# Reading a Glycine-and-Charge Surface: A Minibinder Study

The target is a bacterial carboxymuconolactone decarboxylase family protein, and the sequence shown may be only one domain of it. Its site poses a mixed chemical problem. Glycines G16, G17 and G18 offer almost no side chain to grip, F38 and F71 offer aromatic surface, and charges of both signs lie close together: R70 and R75 are positive, while E78, E111, D116 and E117 are negative. A binder has to fill the greasy parts and put the right charge in the right place.

Every structure and outcome here is computed: a score from a structure prediction model, not a laboratory measurement, decides how each mutant ranks.

Target sequence: MTPAAPGRPDQPLQVGGGRTSIGDVAPKLAELTDDVLFADVWNREGLAARDRSLITVAALVAGGDAQQLRFHLGRAVENGVEPSELIEAITHLAFYTGWPKAMTAIGVAREVLADDER

Starting minibinder, 82 residues: SPFDYYPYLQAGPRDARIALRIIAKFFSDEEIEEFVREMKRRASREEIENVARRVEEHIDKFSEKLRRRLEYLLRLAREALA

Modelled complex:
């Protein structure tokens, strides 16, 4: 699905963040991000959103993608994963992704999952 | 950059709230200033309005520490729309 053009009164505001973020360099990836990943794959019934979040976190831990891991740890909590379960997942992954990636991921989790208050 | 999270800001209200929290928590005022300048160059007016709306909708859900930075983002977004 093509994102709604900004300012068109007959279309609802559509997710266009991928297009604005990278559409000048990677228009196909922007399209796939907005229209397929967010609009379709995440919403498919075949795997619960909680489980999708856990495997997404696992992939980001393994790849060392700290910036995207920040977001997806938060989303995992919103999808029903307890913060303690995320720590257990990273602990488990140390034996499959390697200690340095697990340590990086724990650092990210400490910051993201911490109480925002004192 | 805050643009790493921009697809989420323009998604639904829940993803936008998550992204706003990350932006407020992990980026300096200077990085937020540059983010708004880039939005002014690259984003539609409607997209900038949406960022402002998402901050307004969720601002009371954030800690005092994060609210200051999100209020700054909101002020800059409103100035970009003026």
């Amino acid at each position: 699905m093509t994102p709604a053009a900004p300012g068109r009164p007959d279309q609802p505001l559509q997710v266009g963040g991928g297009r604005t973020s990278i559409g000048d360099v990677a228009p196909k990836l922007a399209e796939l991000t907005d229209d397929v990943l967010f609009a379709d794959v995440w919403n498919r019934e075949g795997l619960a959103a909680r489980d999708r979040s856990l495997i997404t976190v696992a992939a980001l831990v393994a790849g060392g993608d700290a910036q995207q891991l920040r977001f997806h740890l938060g989303r995992a909590v919103e999808n029903g994963v307890e913060p303690s379960e995320l720590i257990e997942a990273i602990t488990h992954l140390a034996f499959y992704t390697g200690w340095p990636k697990a340590m990086t991921a724990i650092g990210v989790a400490r910051e993201v999952l911490a109480d925002d208050e004192r | 950059s805050p643009f790493d999270y921009y697809p989420y800001l323009q998604a639904g209200p829940r993803d936008a709230r998550i992204a706003l929290r990350i932006i407020a928590k992990f980026f300096s005022d200077e990085e937020i200033e540059e983010f708004v300048r880039e939005m002014k160059r690259r984003a539609s007016r409607e997209e900038i309005e949406n960022v402002a709306r998402r901050v307004e909708e969720h601002i009371d859900k954030f800690s005092e520490k994060l609210r200051r930075r999100l209020e700054y983002l909101l002020r800059l977004a409103r100035e970009a729309l003026a």

In the starting model, binder helices 1 and 2 make most of the contacts, and helices 3 to 5 add a few at the edges. Each mutant below is compared with the best design so far.

## Mutant 1: N50->V and E64->Y

What happens when binder N50, on helix 4, becomes valine and E64, on helix 5, becomes tyrosine?

Result: the predicted effect is strongly negative, and the best design so far stays as it is. N50 has no steady target contact beforehand, and E64 only grazes target E117. The mutant gives no pose that can be trusted, so the contacts do not explain the size of the drop or separate the two substitutions.

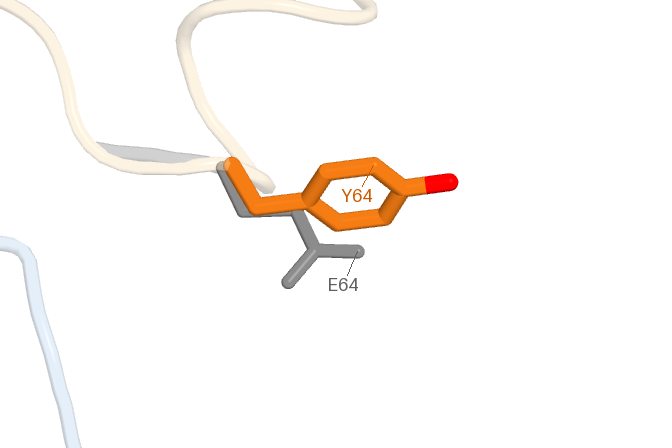
E64->Y laid onto the earlier design's pose, with the old side chain gray and the new one orange; no target residue (blue in these close-ups) is near enough to be drawn. Throughout, dashed lines are the polar contacts of just the one model drawn; the text follows the consensus of the predictions, so the two can differ.

## Mutant 2: Q10->N, D15->S and F26->G

Q10 sits on binder helix 1, and D15 and F26 on helix 2. How does the design fare with all three replaced?

Result: this mutant ranks far lower in the predictions and is not kept. Beforehand, Q10 packs against target G17, D15 pairs its charge with R75 and touches F71, and F26 covers R70, E111 and V112. No reliable pose remains. A likely reason is that serine cannot replace the charge of D15, nor glycine the bulk of F26, though the trio cannot be untangled.

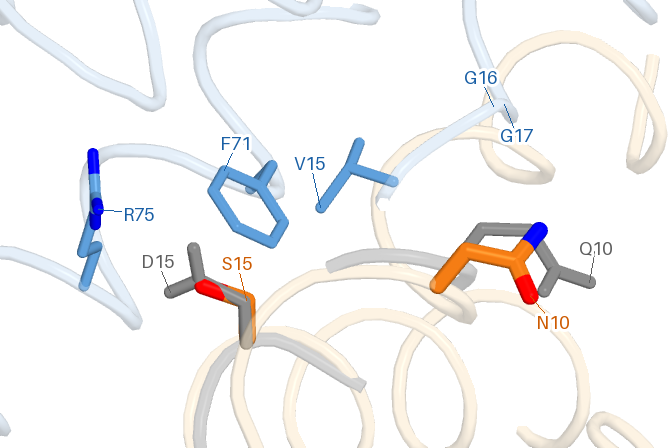
D15->S and Q10->N laid onto the earlier design's pose, near target residues G16, G17, F71 and R75.

## Mutant 3: R21->Y and E46->D

Can tyrosine stand in for R21 on binder helix 2, while E46 on helix 4 shortens to aspartate?

Result: computed binding goes down, and neither substitution is carried forward. The R21 side chain forms a salt bridge with target D116 and hydrogen bonds to the backbone of V112 and A114. Y21 keeps only the bond to V112, probably because an uncharged ring cannot pair with D116. Position 46 has no steady target contact in either version.

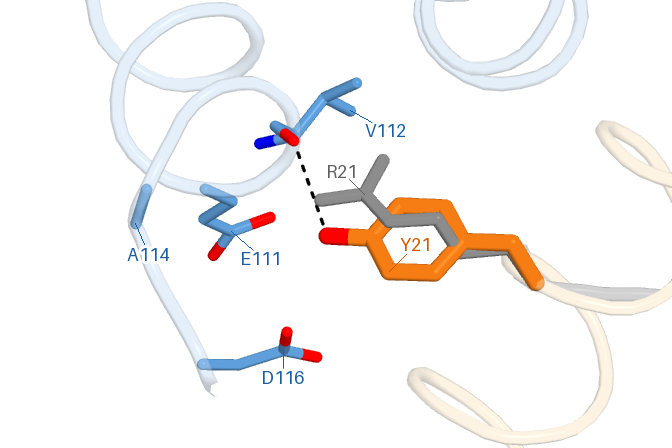
R21->Y beside target residues E111, V112, A114 and D116.

## Mutant 4: F3->L, I18->V and S63->D

These substitutions fall on binder helix 1, helix 2 and a loop. Do they help together?

Result: the trio is a poorer predicted binder, so the best design so far is unchanged. L3 keeps the hydrogen bond that the binder's backbone makes to target S21. V18 still packs on F71, G74 and E78 but loses R75. D63 now sits close to D116, and this meeting of two negative charges is a plausible cost, though the trial does not isolate it.

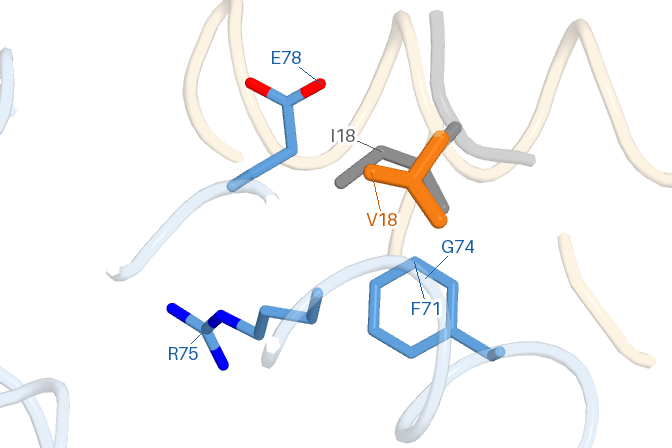
I18->V beside target residues F71, G74, R75 and E78.

## Mutant 5: I18->A

What if I18, on binder helix 2, is cut back to alanine and nothing else changes?

Result: the substitution is predicted to destabilize the complex, and isoleucine stays. I18 packs on target F71, G74, R75 and E78; A18 reaches only F71 and R75. The smaller side chain probably leaves part of this surface uncovered. A few contacts appear elsewhere, such as Y8 on Q68, but they do not make up for it.

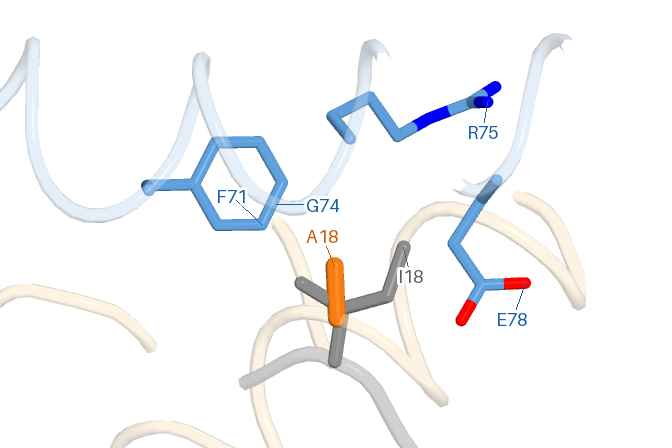
I18->A beside target residues F71, G74, R75 and E78.

## Mutant 6: A11->S

A11 lies on binder helix 1 with no steady target contact. Does one added hydroxyl matter?

Result: the predicted effect is positive, and S11 joins the best design so far. The contacts hardly account for it, since S11 does little more than brush target L13. The gain is best taken as an observation without a clear cause.

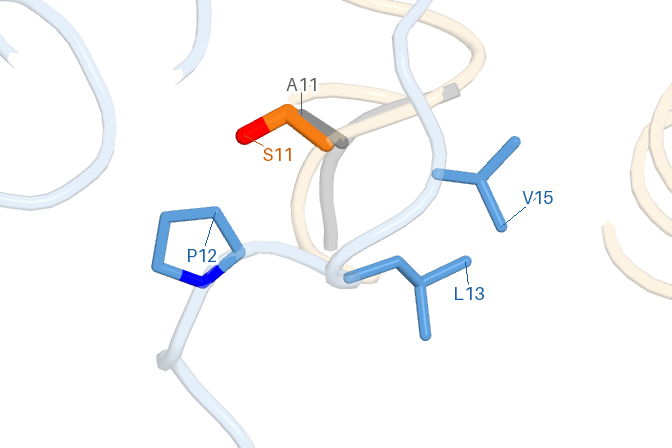
A11->S near target residues P12, L13 and V15.

## Mutant 7: P2->D and R14->Q

Here P2, near the start of binder helix 1, becomes aspartate, and R14, on helix 2, becomes glutamine. What follows?

Result: the pair ranks far lower by prediction and is dropped. Q14 still packs on target E78 and bonds to N79, but loses the side-chain hydrogen bond to the backbone of E78. P2 touches nothing before or after. The whole pose shifts, however, and helix 1 loses contacts from D4 to Q68, Y5 to F71 and Y6 to G17. That shift may matter more than either local change, and the trial cannot say which substitution causes it.

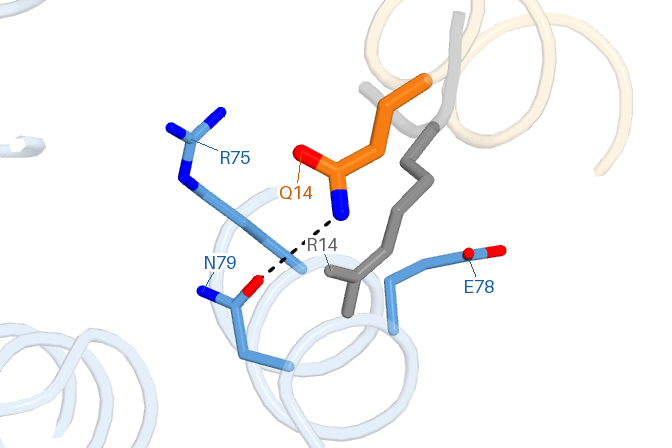
R14->Q beside target residues R75, E78 and N79.

## Mutant 8: I18->V

How much does binder helix 2 notice if I18 loses a single carbon?

Result: very little, as the mutant ranks about level with the best design so far in the predictions, and isoleucine is retained. V18 packs on the same four target residues, F71, G74, R75 and E78. Valine is apparently still large enough to cover this patch.

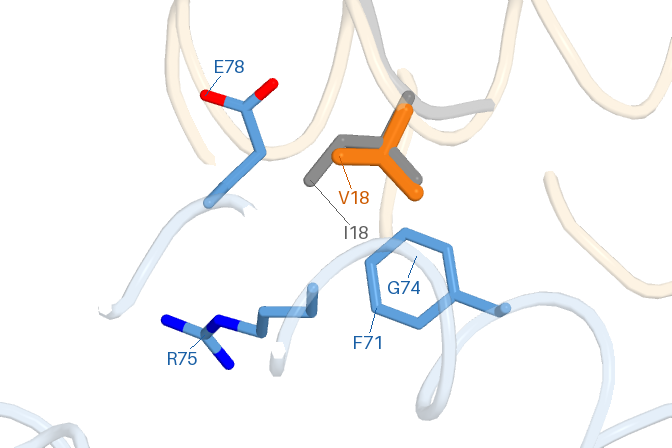
I18->V beside target residues F71, G74, R75 and E78.

## Mutant 9: R14->S, D15->L and R17->N

Three charged residues on binder helix 2 become uncharged. Can the interface manage without them?

Result: the trio is predicted to destabilize the complex severely, and none of it is kept. Beforehand, D15 pairs with target R75, R17 pairs with E78, and R14 packs on E78 and bonds to N79. Afterwards there is no dependable pose. Losing both charge pairs is a reasonable explanation, but the share of each position stays unknown.

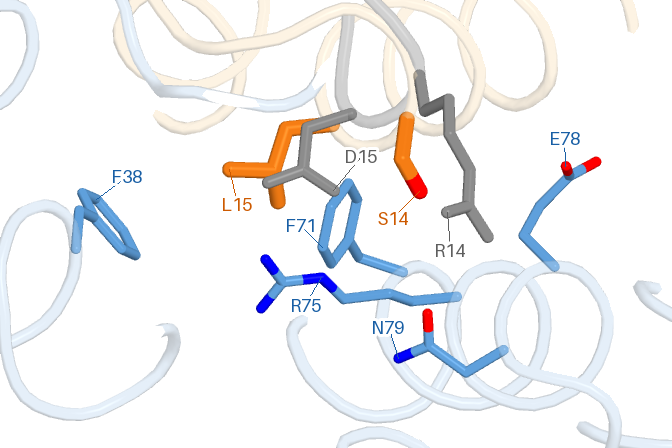
R14->S and D15->L laid onto the earlier design's pose, near target residues F71, R75, E78 and N79.

## Mutant 10: D4->Q, I18->V and I22->V

One substitution falls on binder helix 1 and two on helix 2. Where does this mutant rank?

Result: it ranks higher in the predictions, and all three substitutions enter the best design so far. D4 bonds to target Q68 through its backbone; Q4 instead bonds to Q67 and packs on it, a natural match between two polar amides. V18 keeps its four contacts, while V22 holds R70 but lets go of V112. I18->V alone made no real difference earlier, so the gain probably comes from the other two or from the combination.

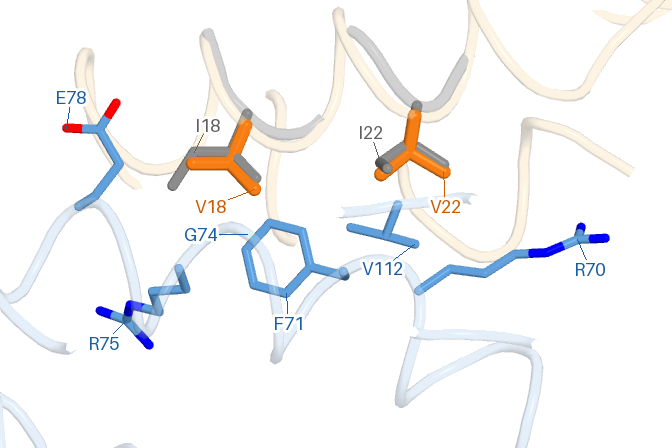
I18->V and I22->V beside target residues R70, F71, G74, R75, E78 and V112.

## Mutant 11: R14->Q and S63->T

Glutamine returns at position 14 on binder helix 2, now with threonine at loop position 63. Is the outcome different?

Result: computed binding is essentially unchanged, and neither substitution is adopted. R14 has a salt bridge with target E78. Q14 gives that up but still bonds to the backbone of E78 and gains a bond to N79, so polar contacts may make up for the lost charge. T63 loses a hydrogen bond to the backbone of D116 yet packs on both D116 and E117.

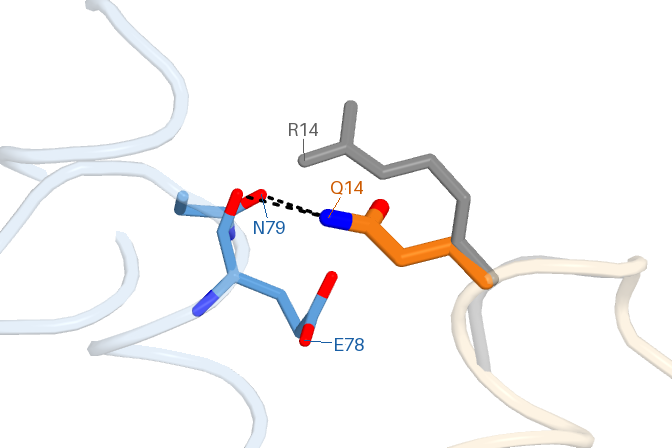
R14->Q beside target residues E78 and N79.

## Mutant 12: D15->R

What does reversing the charge of D15, on binder helix 2, do by itself?

Result: the predicted effect is strongly negative, and aspartate stays. D15 packs on target F71 and forms a salt bridge with R75. Arginine would bring a second positive charge towards R75, so repulsion is the likely reason that no credible pose survives.

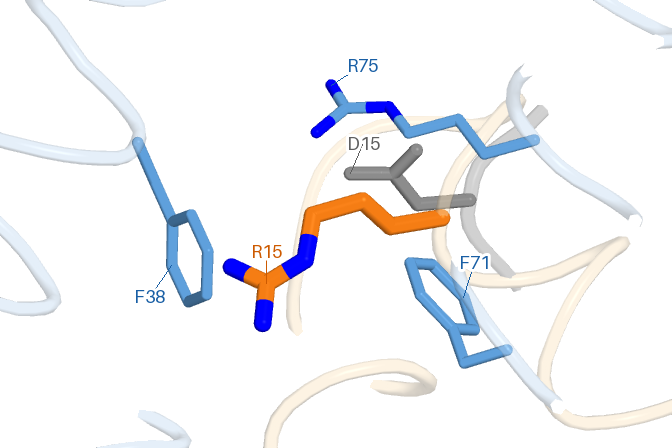
D15->R laid onto the earlier design's pose, near target residues F38, F71 and R75.

## Mutant 13: R42->T and S63->E

R42 sits on binder helix 3 and S63 in a loop. How do a shorter side chain and a new negative charge fare?

Result: the pair is a poorer predicted binder and is set aside. The R42 side chain bonds to the backbone of target S21, whereas T42 only skims T20. E63 loses the bond to the backbone of D116 and places its negative charge near that acid. Like charges probably contribute, but the loss of R42 could too.

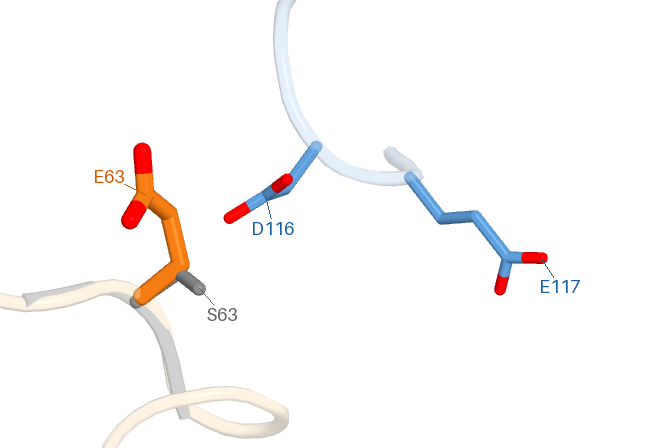
S63->E beside target residues D116 and E117.

## Mutant 14: R14->L, F26->M and L66->Q

Two helix 2 residues and one on helix 5 of the binder change together. Does the interface tolerate it?

Result: no, this mutant ranks far lower by prediction, and the best design so far stands. L14 still packs on target E78 but has no charge to pair with it. M26 touches the same residues as F26: R70, E111 and V112. Q66 barely reaches D116, which L66 packs against. The lost charge pair may matter, but contacts also fade elsewhere, including Q4 to Q67 and P7 to F38, so no single substitution can be blamed.

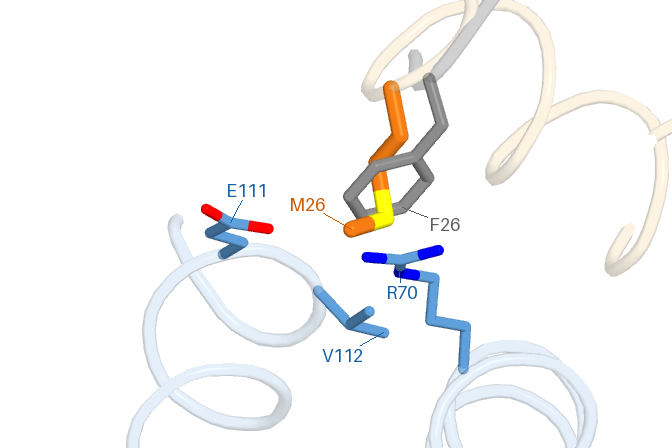
F26->M beside target residues R70, E111 and V112.

## Mutant 15: Q10->M and I59->K

Q10 on binder helix 1 becomes methionine, and I59 on helix 4 becomes lysine. What is the effect?

Result: the pair is predicted to stabilize the complex, and both substitutions are carried forward. M10 packs on target G17 just as Q10 does, and position 59 has no steady target contact either way. Y8 gains contact with H72, and D15 with R75. Methionine's nonpolar chain may suit the glycine surface better, but the contacts do not settle which substitution helps.

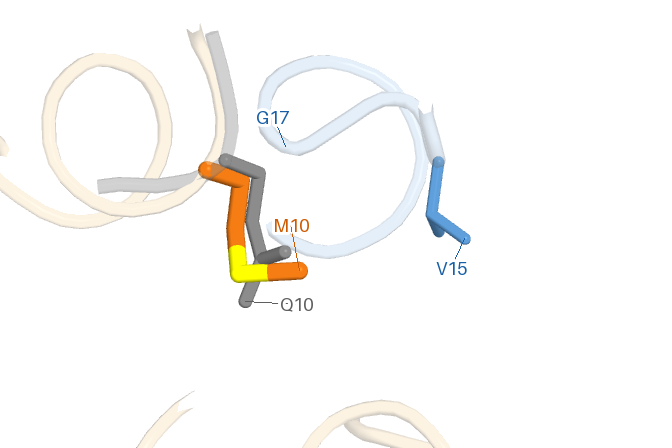
Q10->M beside target residues V15 and G17.

## Mutant 16: E47->D

E47, on binder helix 4, keeps its charge but loses one carbon. Is that a small change?

Result: not in the predictions, where it ranks far lower, and glutamate stays. E47 both bonds to target T20 and packs on it; D47 keeps the bond but not the packing. The shorter reach is a plausible reason, though so large a drop is more than these contacts explain.

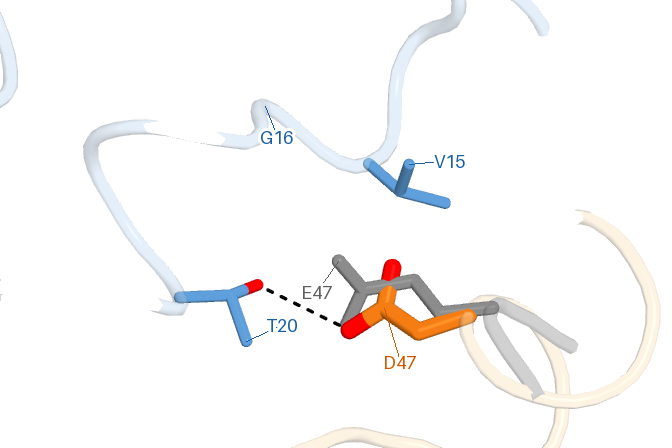
E47->D beside target residues V15, G16 and T20.

## The overall best

The best design overall is the mutant with Q10->M and I59->K, which also carries D4->Q, A11->S, I18->V and I22->V. It ranks far above the starting design, with a confidently predicted interface.

Final sequence: SPFQYYPYLMSGPRDARVALRVIAKFFSDEEIEEFVREMKRRASREEIENVARRVEEHKDKFSEKLRRRLEYLLRLAREALA

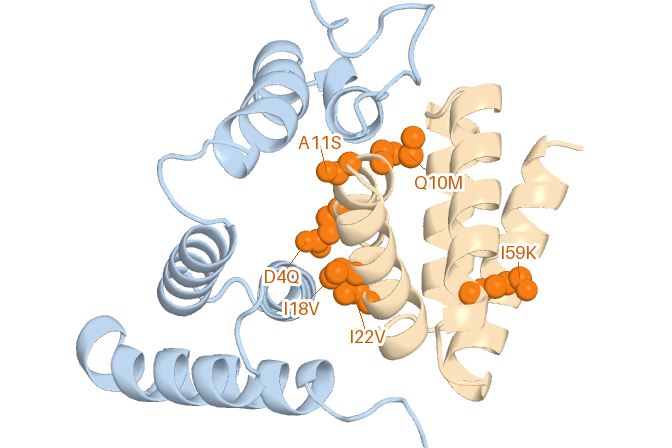
The whole final complex, with the target pale blue, the binder pale orange and the side chains that differ from the start as orange spheres.

## What this target wants from a binder

The predictions favor a negative side chain at binder position 15, facing target R75. Reversing its charge alone is ruinous, and both groups that neutralize it also fail badly. Positive side chains suit positions 17 and 21, facing E78 and D116, though the evidence there comes from grouped substitutions. Position 14 is less clear: glutamine is tolerated in one pairing but sits in a failing one too.

Position 18 needs a branched, greasy side chain over F71 and G74; valine serves, alanine is too small. Position 26 is best left as phenylalanine, since both groups that change it fail, even though methionine keeps the same contacts. Position 47 calls for the full length of glutamate near T20.

On helix 1, Y5, Y6, P7 and Y8 cover the glycines, F38 and F71. They are never substituted here, so their importance is inferred from contacts alone. Glutamine at position 4 and methionine at position 10 both arrive in favorable groups.

Avoid negative charge at position 63, beside D116: both mutants that add it rank lower, each with other changes present. Finally, residues without target contacts still deserve care, because some mutants shift in rank for reasons the interface does not show.